# Nanobody variants against a RelE/ParE family toxin

The site on this type II toxin-antitoxin RelE/ParE family toxin, from Desulfovibrionaceae, posed a mixed chemical problem. Its largely helical surface set acidic side chains beside aliphatic and aromatic ones, so a binder had to cover nonpolar surface without burying charges unpaired. All structures and binding effects described here were computed, and none was measured.

Target sequence: MSSVIEWSLPALDDLAEIAMWLRQEDAGLAEGMVRRIFASAELLSPYPLAGRVGRVAGTRELVVRRSPYLLVYLVEEARVVVVRVLHERKDWPGPDNSDAP

Starting nanobody (VHH): EVQLLESGGGEVQPGGSLRLSCAASGFTISKTWMSWYRQAPGKQREWVSTITTRGSTLYAESVKGRFTISRDNAKNTLYLQMSSLRAEDTAVYYCAKPKKITIEMILGPPADFYWGQGTLVTVKP

Modelled complex:
């Protein structure tokens, strides 16, 4: 059974800020990145445990492939709630994991 | 019913300052994005500034460092503090609330907004 994907207001804020930031340089880049982030979240519908255990207790994290972003999300009984979309190098509570071999 | 009422426009000398206000009703301004747009005579309406739900602020390059967007959640009111005003800042200024924050809103051109009536700012030559 596939989980319903929900987006919290903080995650929508994150996504919008990413789009506004990128649009200042290139509107096509902004569109492509937002679509990639959204598509990655849809992977969680059939595979809610696809991300790693998150740095904040109770959360999981999914790296958005070919981007500097990751999704922070919660797994609930019939839904996945995306709670944040973070830049991988953002100082948000925990270390940057971009150097893994 | 969503209503947005701008005020604070007027005539000002170059280098002067004005503070615009937008009184909002029918929704809570801290639970959505709020934006300022402006339209000079004969030109398309252009984005000026946005404050996100969490309070992060974004500015068009032309106003960065001169304008400050803020809000007072207790009064449900959005502000635009304008300083170092120039002749090219002359425009009708609009307060804007997106009707829905969706992926299409984020991706596409400025879409379905509720708009105020606008307040005129004139910077004298």
């Amino acid at each position: 059974m596939s989980s319903v994907i929900e987006w919290s207001l903080p995650a929508l804020d994150d996504l919008a800020e990413i789009a506004m930031w990128l649009r200042q340089e290139d509107a096509g880049l902004a569109e492509g990145m937002v679509r990639r982030i959204f598509a990655s979240a849809e992977l969680l519908s059939p595979y809610p445990l696809a991300g790693r255990v998150g740095r904040v207790a109770g959360t999981r994290e999914l790296v958005v492939r070919r981007s500097p972003y990751l999704l922070v999300y919660l797994v609930e009984e019939a839904r996945v709630v995306v709670v944040r979309v973070l830049h991988e190098r953002k100082d948000w509570p925990g270390p940057d994991n971009s150097d893994a071999p | 019913e969503v209503q947005l009422l701008e005020s604070g426009g007027g005539e000002v000398q170059p280098g002067g300052s004005l503070r615009l206000s937008c009184a909002a009703s029918g929704f809570t301004i801290s639970k959505t994005w709020m934006s300022w747009y402006r339209q000079a005579p004969g030109k398309q309406r252009e984005w000026v500034s946005t404050i996100t739900t969490r309070g992060s602020t974004l500015y068009a390059e032309s106003v960065k460092g001169r304008f400050t967007i803020s809000r007072d959640n207790a009064k449900n009111t959005l502000y635009l503090q304008m300083s170092s005003l120039r002749a090219e800042d002359t425009a009708v200024y609009y307060c804007a609330k997106p009707k829905k924050i969706t992926i299409e809103m984020i991706l596409g051109p400025p879409a379905d907004f509720y708009w105020g009536q606008g307040t005129l700012v004139t910077v004298k030559p």

Residues are numbered sequentially along each chain, not by an antibody scheme. Initially, the binder's Trp33 (CDR1) and Thr53 and Arg54 (CDR2) gathered around target Asp13, while its Leu58 lay against target Met20. In CDR3, Ile101, Ile103, Ile106 and Leu107 covered a patch including target Leu12, Leu15, Val34 and Phe38. Each trial was built on and compared with the template, meaning the best design up to that point.

## Trial 1: R54S

R54S, in CDR2, appeared to impair predicted binding. The binder's Arg54 had formed salt bridges with target Asp14 and Glu17 and a backbone hydrogen bond to Asp13. Losing its charge may have mattered on this template, but the variant could not be placed reliably on the target, leaving its contacts unknown. The template was unchanged.

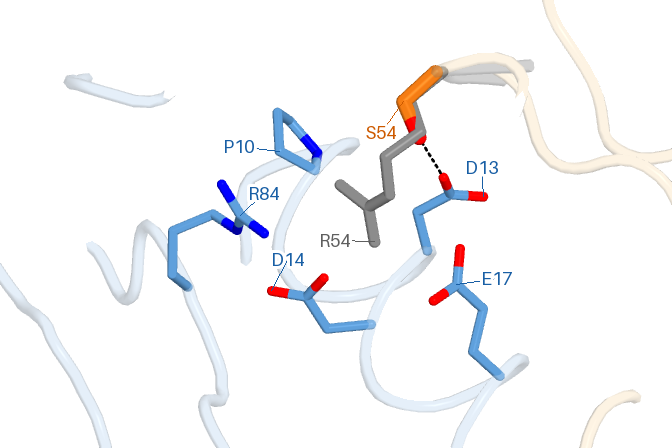
R54S near target Asp13, Asp14 and Glu17, with the old side chain gray, the new one orange and target residues blue. The close-ups each come from a single predicted structure, whose polar contacts are dashed; the text follows the consensus of the predictions, so the two can differ.

## Trial 2: K31E and R54S

Under K31E and R54S, the modelled interface became weaker. Lys31, in CDR1, had only grazed target Leu9, and again no dependable bound structure emerged. The pair made the binder more negative near an acidic surface, a plausible liability, and neither substitution was kept.

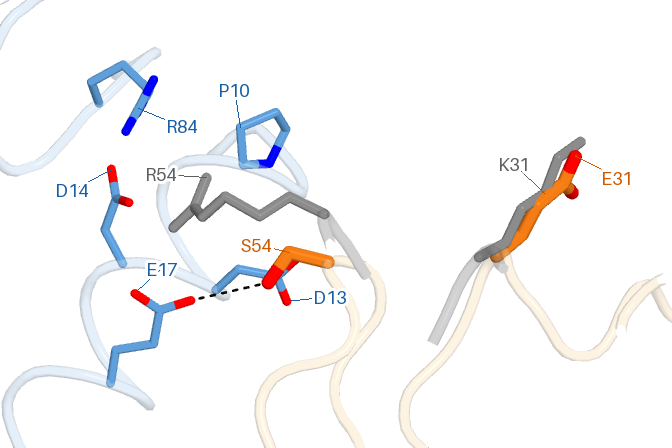
K31E and R54S, with target Asp13, Asp14 and Glu17.

## Trial 3: S56R and L107Y

With S56R and L107Y introduced, the computed verdict for binding was essentially no change. In CDR2, Arg56 turned a marginal contact with target Glu17 into a salt bridge and also met Met20. In CDR3, Tyr107 kept leucine's contacts with target Glu31 and Val34 but lost Arg35. The effects may have cancelled, or both may have been small. The template stayed.

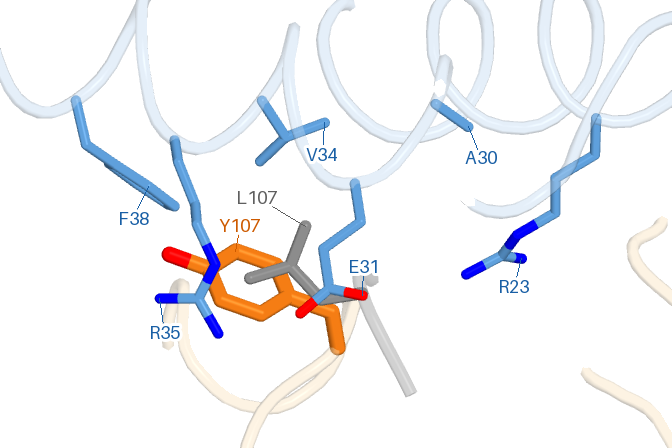
L107Y beside target Glu31, Val34 and Arg35.

## Trial 4: I103K

I103K, in CDR3, appeared to improve predicted binding greatly. Ile103 had rested against target Val34 and Phe38, whereas Lys103 lay against Trp7 and Phe38, and the binder's Leu107 now reached Phe38 as well. Lysine can lay its methylene groups along aromatic rings while its charged tip stays solvated or approaches a ring face, which may explain the gain. This variant became the template.

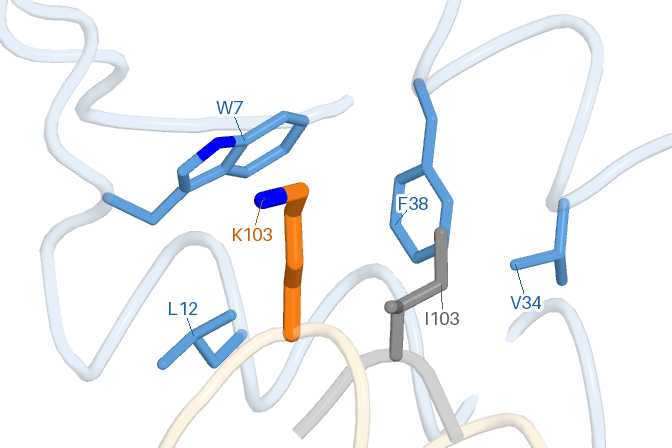
I103K among target Trp7, Val34 and Phe38.

## Trial 5: I101T and K103S

Under I101T and K103S, both in CDR3, the predicted interface weakened. Thr101 added target Leu9 to the existing Leu12 contact, and Ser103 still touched target Trp7 and Phe38. Framework Lys64 lost its hydrogen bond to the target's Arg23 backbone. Small hydroxyl-bearing side chains probably covered the nonpolar surface less well, though their effects were not separated. The pair was dropped.

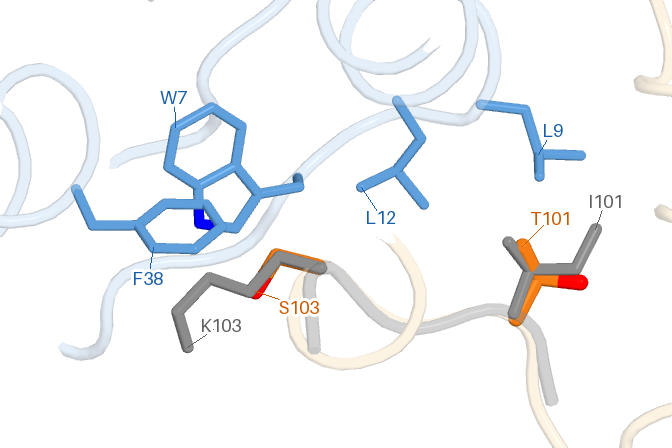
I101T and K103S, with target Trp7, Leu9, Leu12 and Phe38.

## Trial 6: I106F and L107D

When I106F and L107D were introduced into CDR3, the predicted verdict was severe impairment. Phe106 kept isoleucine's contacts with target Leu15, Ala16 and Val34 and added Phe38. Asp107, however, held no persistent contact where leucine had covered target Glu31, Val34, Arg35 and Phe38. A carboxylate would suit that surface poorly, although the bulk of Phe106 may also have contributed. Neither was retained.

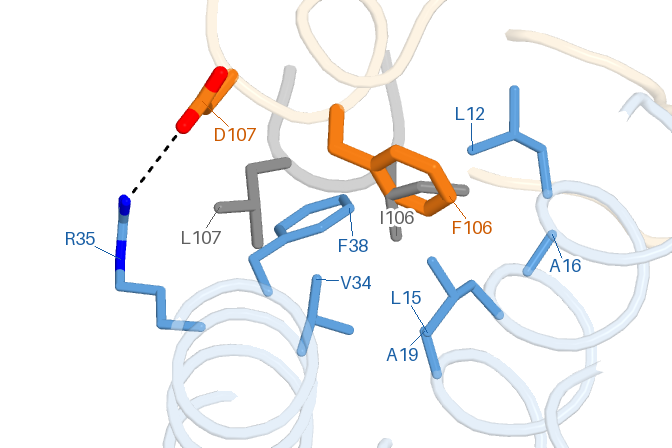
I106F and L107D facing target Leu15, Val34, Arg35 and Phe38.

## Trial 7: T57A

T57A, in CDR2, appeared to impair modelled binding. Threonine and alanine alike only brushed target Met20, while the binder's Thr53 and Ser56 gained hydrogen bonds to target Asp13 and Glu17, respectively. These contacts did not explain the decline. The template was unchanged.

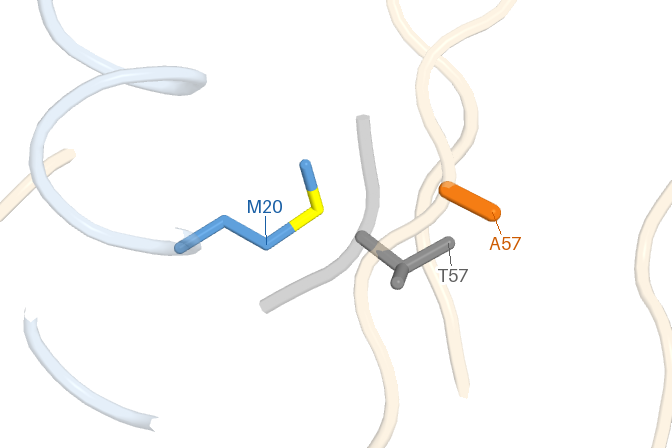
T57A next to target Met20.

## Trial 8: L58Q

Under L58Q, the computed interface became neither clearly stronger nor weaker. Leu58, in CDR2, had sat against target Ala19, Met20 and Arg23, whereas glutamine only skimmed that area. Either this packing contributed little or a new hydrogen bond from binder Ser56 to target Glu17 compensated. The template kept leucine.

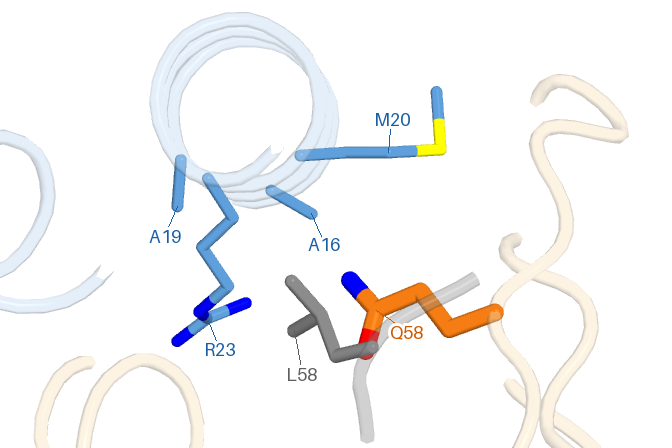
L58Q beside target Ala19, Met20 and Arg23.

## Trial 9: T53L and T57D

With T53L and T57D in CDR2, the verdict for predicted binding was impairment. Leu53 met target Leu9 and Asp13 more closely than threonine had, and its backbone hydrogen-bonded to Asp13. Asp57 lost the faint contact with target Met20. A nonpolar group against a carboxylate, or added negative charge near an acidic helix, could each have been costly. Both were discarded.

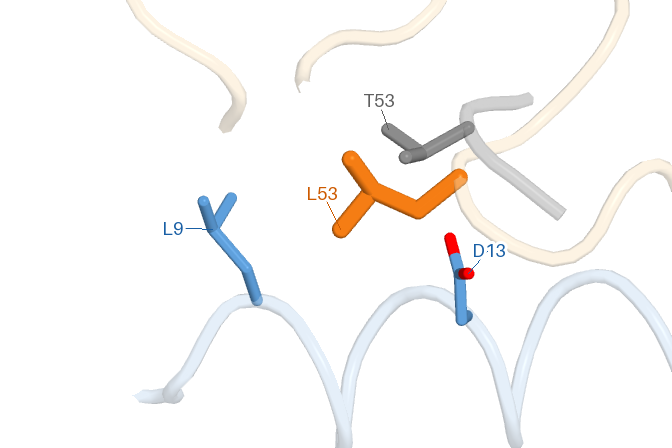
T53L against target Leu9 and Asp13.

## Trial 10: T57A and I101V

T57A with I101V appeared to improve predicted binding. Binder position 57 remained at the fringe of target Met20, while Val101 touched both target Leu9 and Leu12, where isoleucine had met only Leu12. Because T57A alone had been unfavorable on the same template, the gain pointed to I101V, at least alongside Ala57. The compact, nonpolar valine may have fitted the two leucines better. Both substitutions entered the template.

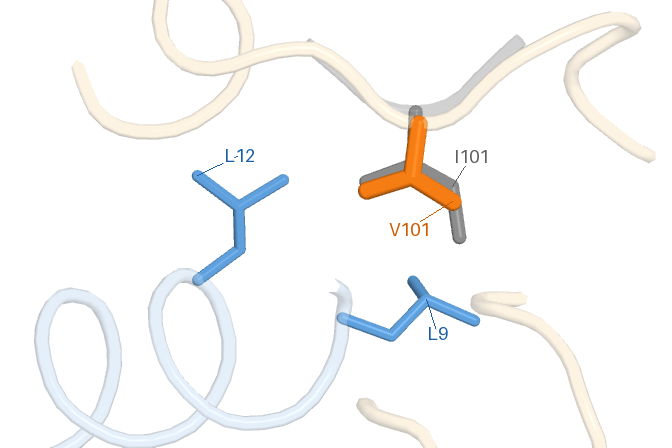
I101V against target Leu9 and Leu12.

## Trial 11: W33Y and K103M

Under W33Y and K103M, the modelled interface became much weaker. In CDR1, Tyr33 preserved tryptophan's hydrogen bond to target Asp13 and added bonds to the target backbone, but lost contact with Ala16. Met103 retained target Trp7 and Phe38 as partners. The smaller ring, the missing lysine charge or both may have been responsible. The template stayed.

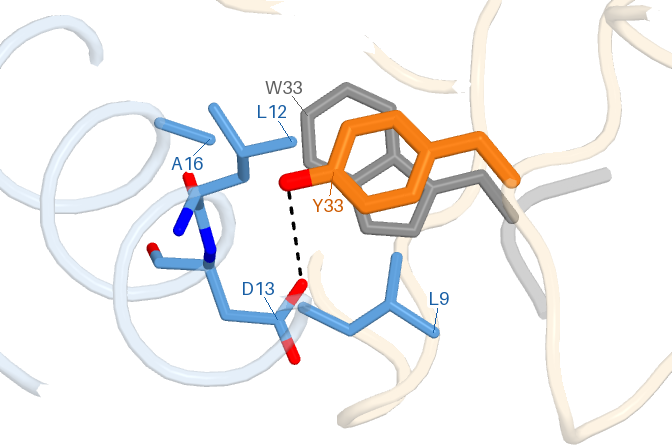
W33Y near target Leu12, Asp13 and Ala16.

## Trial 12: T52Y and R54E

When T52Y and R54E were introduced into CDR2, the computed verdict was impaired binding. Tyr52 settled against target Ala16, which threonine had scarcely reached. Glu54 gave up the salt bridges to target Asp14 and Glu17 and placed negative charge near Asp13 and Glu17. Repulsion was a likely cause, though the tyrosine's share was unknown. Neither was kept.

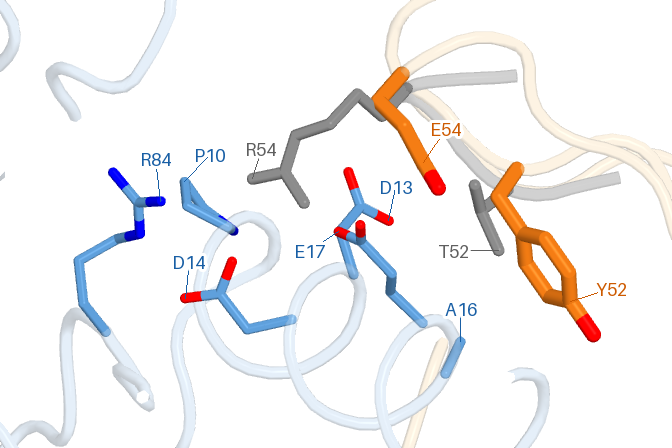
T52Y and R54E, with target Asp13, Asp14, Ala16 and Glu17.

## Trial 13: T53R and R54K

T53R with R54K appeared to impair predicted binding. Arg53 exchanged threonine's backbone hydrogen bond to target Asp13 for a salt bridge and also touched Leu9. Lys54 kept the bridge to target Asp14 but not the one to Glu17. Extra positive charge in CDR2 was thus insufficient, suggesting that its placement mattered. The template was unchanged.

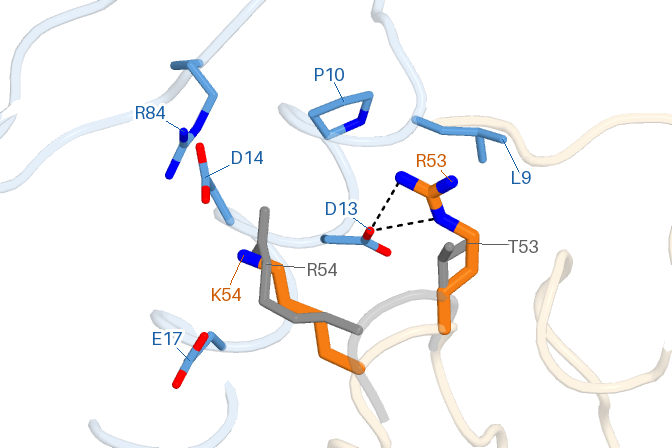
T53R and R54K near target Leu9, Asp13, Asp14 and Glu17.

## Trial 14: A57M and K103I

Under A57M and K103I, the predicted interface weakened sharply. Met57, like alanine, hardly met target Met20. Ile103 kept target Trp7 and Phe38 and added Leu15, but the binder's Ile106 and Leu107 lost contact with target Ala16 and Phe38, respectively. The result mirrored trial 4, suggesting that the branched isoleucine unsettled its CDR3 neighbors, although a cost from Met57 was not excluded. The pair was dropped.

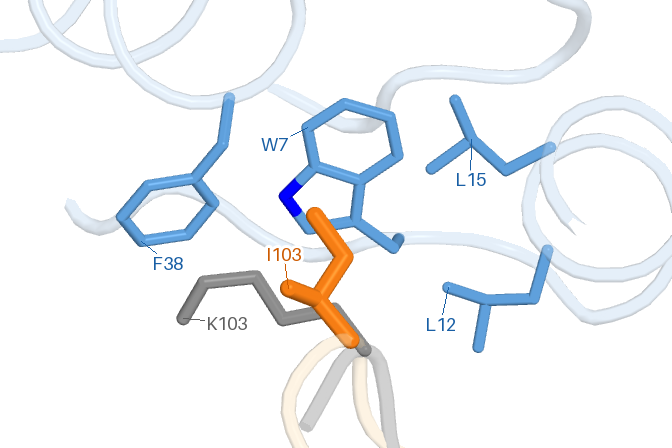
K103I among target Trp7, Leu15 and Phe38.

## Trial 15: K31D and K103I

With K31D and K103I introduced, the modelled verdict for binding was impairment. Binder position 31 made only glancing contact with target Leu9 as either residue. Ile103 added target Leu12 and Leu15 to lysine's partners, while binder Leu107 lost target Glu31 and Phe38. More nonpolar contact at position 103 again accompanied a poorer prediction, though Asp31 may have contributed. The template stayed.

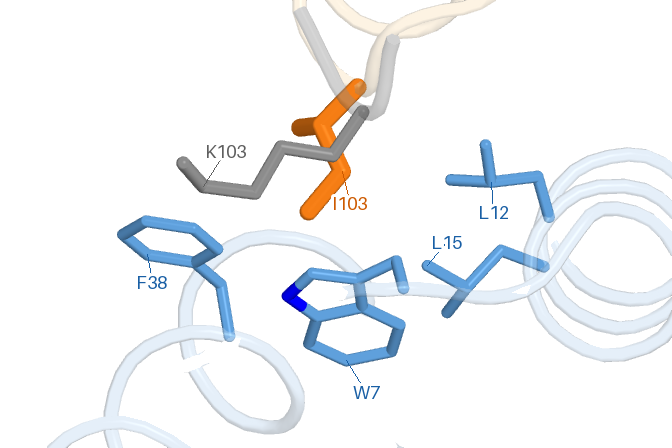
K103I, with target Trp7, Leu12, Leu15 and Phe38.

## Trial 16: R54S

R54S, repeated on the current template, appeared to have little effect on predicted binding. Ser54 lost the salt bridges to target Asp14 and Glu17 but stayed against Asp13 and kept its backbone hydrogen bond there. The contrast with trial 1 suggested that the intervening substitutions had made the binder less reliant on those bridges. Arg54 was retained.

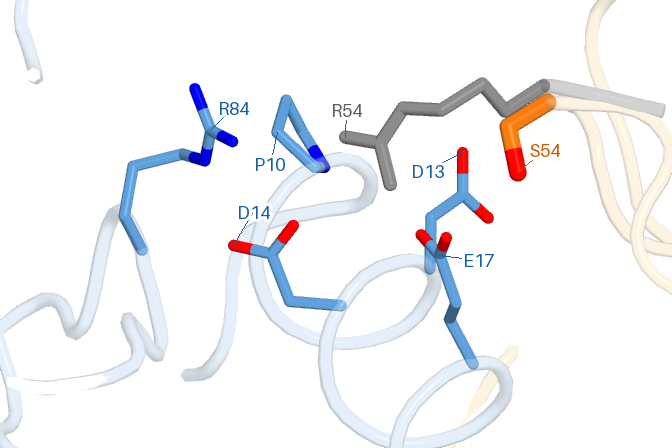
R54S beside target Asp13, Asp14 and Glu17.

## Trial 17: I106Y

Under I106Y, the computed interface became weaker. Tyr106 reached target Leu12 and Phe38 and hydrogen-bonded to the backbone of Leu12 and Ala16, but lost isoleucine's backbone bond to target Arg23. The CDR2 bonds to target Asp13 were rearranged, and one to Glu17 disappeared. The large ring may have shifted the binder, or its hydroxyl may have been costly to bury. It was not kept.

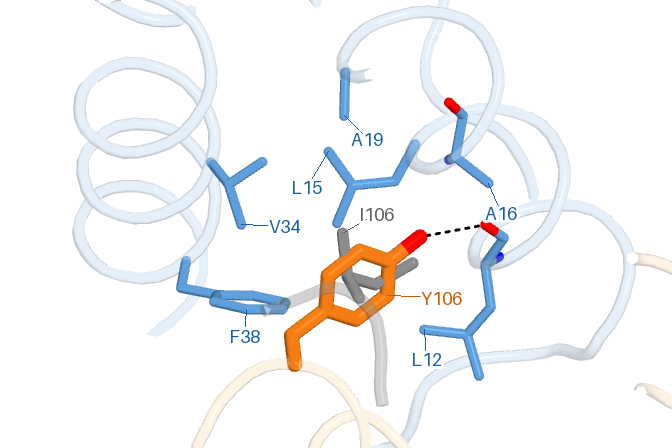
I106Y among target Leu12, Leu15, Ala16, Val34 and Phe38.

## Trial 18: I106V and P109L

When I106V and P109L were introduced into CDR3, the predicted verdict was a large improvement. Val106 kept target Leu15 and Val34 but gave up Ala16 and the backbone bond to Arg23. Leu109 just reached target Arg35, where proline had made no lasting contact. Elsewhere, binder Trp33 gained target Leu9, and binder Arg54 traded its backbone bond to target Asp13 for a salt bridge. A smaller side chain at 106 or a loop freed of proline may have let the binder settle better, but neither was tested alone. Both were carried forward.

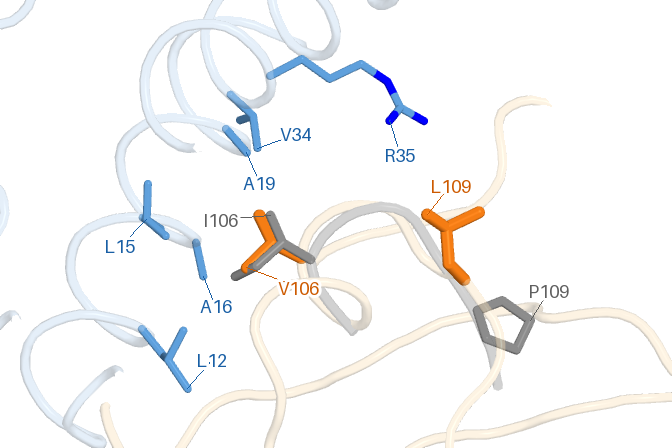
I106V and P109L, with target Leu15, Val34 and Arg35.

## The resulting design and the target's preferences

The best design came from trial 18. It carried T57A, I101V, I103K, I106V and P109L, had a confidently modelled interface, and was predicted to bind far better than the start.

Final sequence: EVQLLESGGGEVQPGGSLRLSCAASGFTISKTWMSWYRQAPGKQREWVSTITTRGSALYAESVKGRFTISRDNAKNTLYLQMSSLRAEDTAVYYCAKPKKVTKEMVLGLPADFYWGQGTLVTVKP

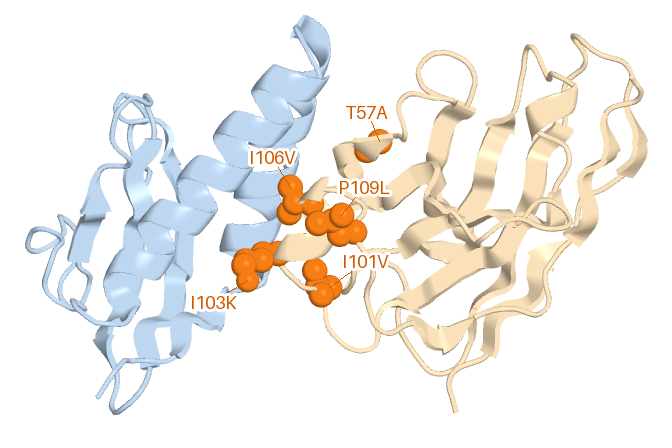
The whole final complex, with the target pale blue, the binder pale orange and side chains that differ from the start as orange spheres.

In the binder's CDR3, the predictions favored lysine at 103 against target Trp7 and Phe38, flanked by aliphatic residues. These were Val101 on target Leu9 and Leu12, Val106 (introduced with Leu109) on target Leu15 and Val34, and Leu107 across target Glu31, Val34 and Arg35.

At the acidic helix, they favored keeping binder Trp33, which combined nonpolar cover with a hydrogen bond to target Asp13. Binder Arg54 bridged target Asp13, Asp14 and Glu17, although serine was tolerated there on one template. Position 58 accepted glutamine, while the binder's Tyr59, Glu61 and Lys64 engaged target Arg23 but were never varied.

The predictions disfavored tyrosine at binder position 106 and every variant that replaced Lys103. Phenylalanine at 106, tyrosine at 33 and acidic residues at 31, 54, 57 or 107 also looked best avoided, though each was tested only as part of a pair.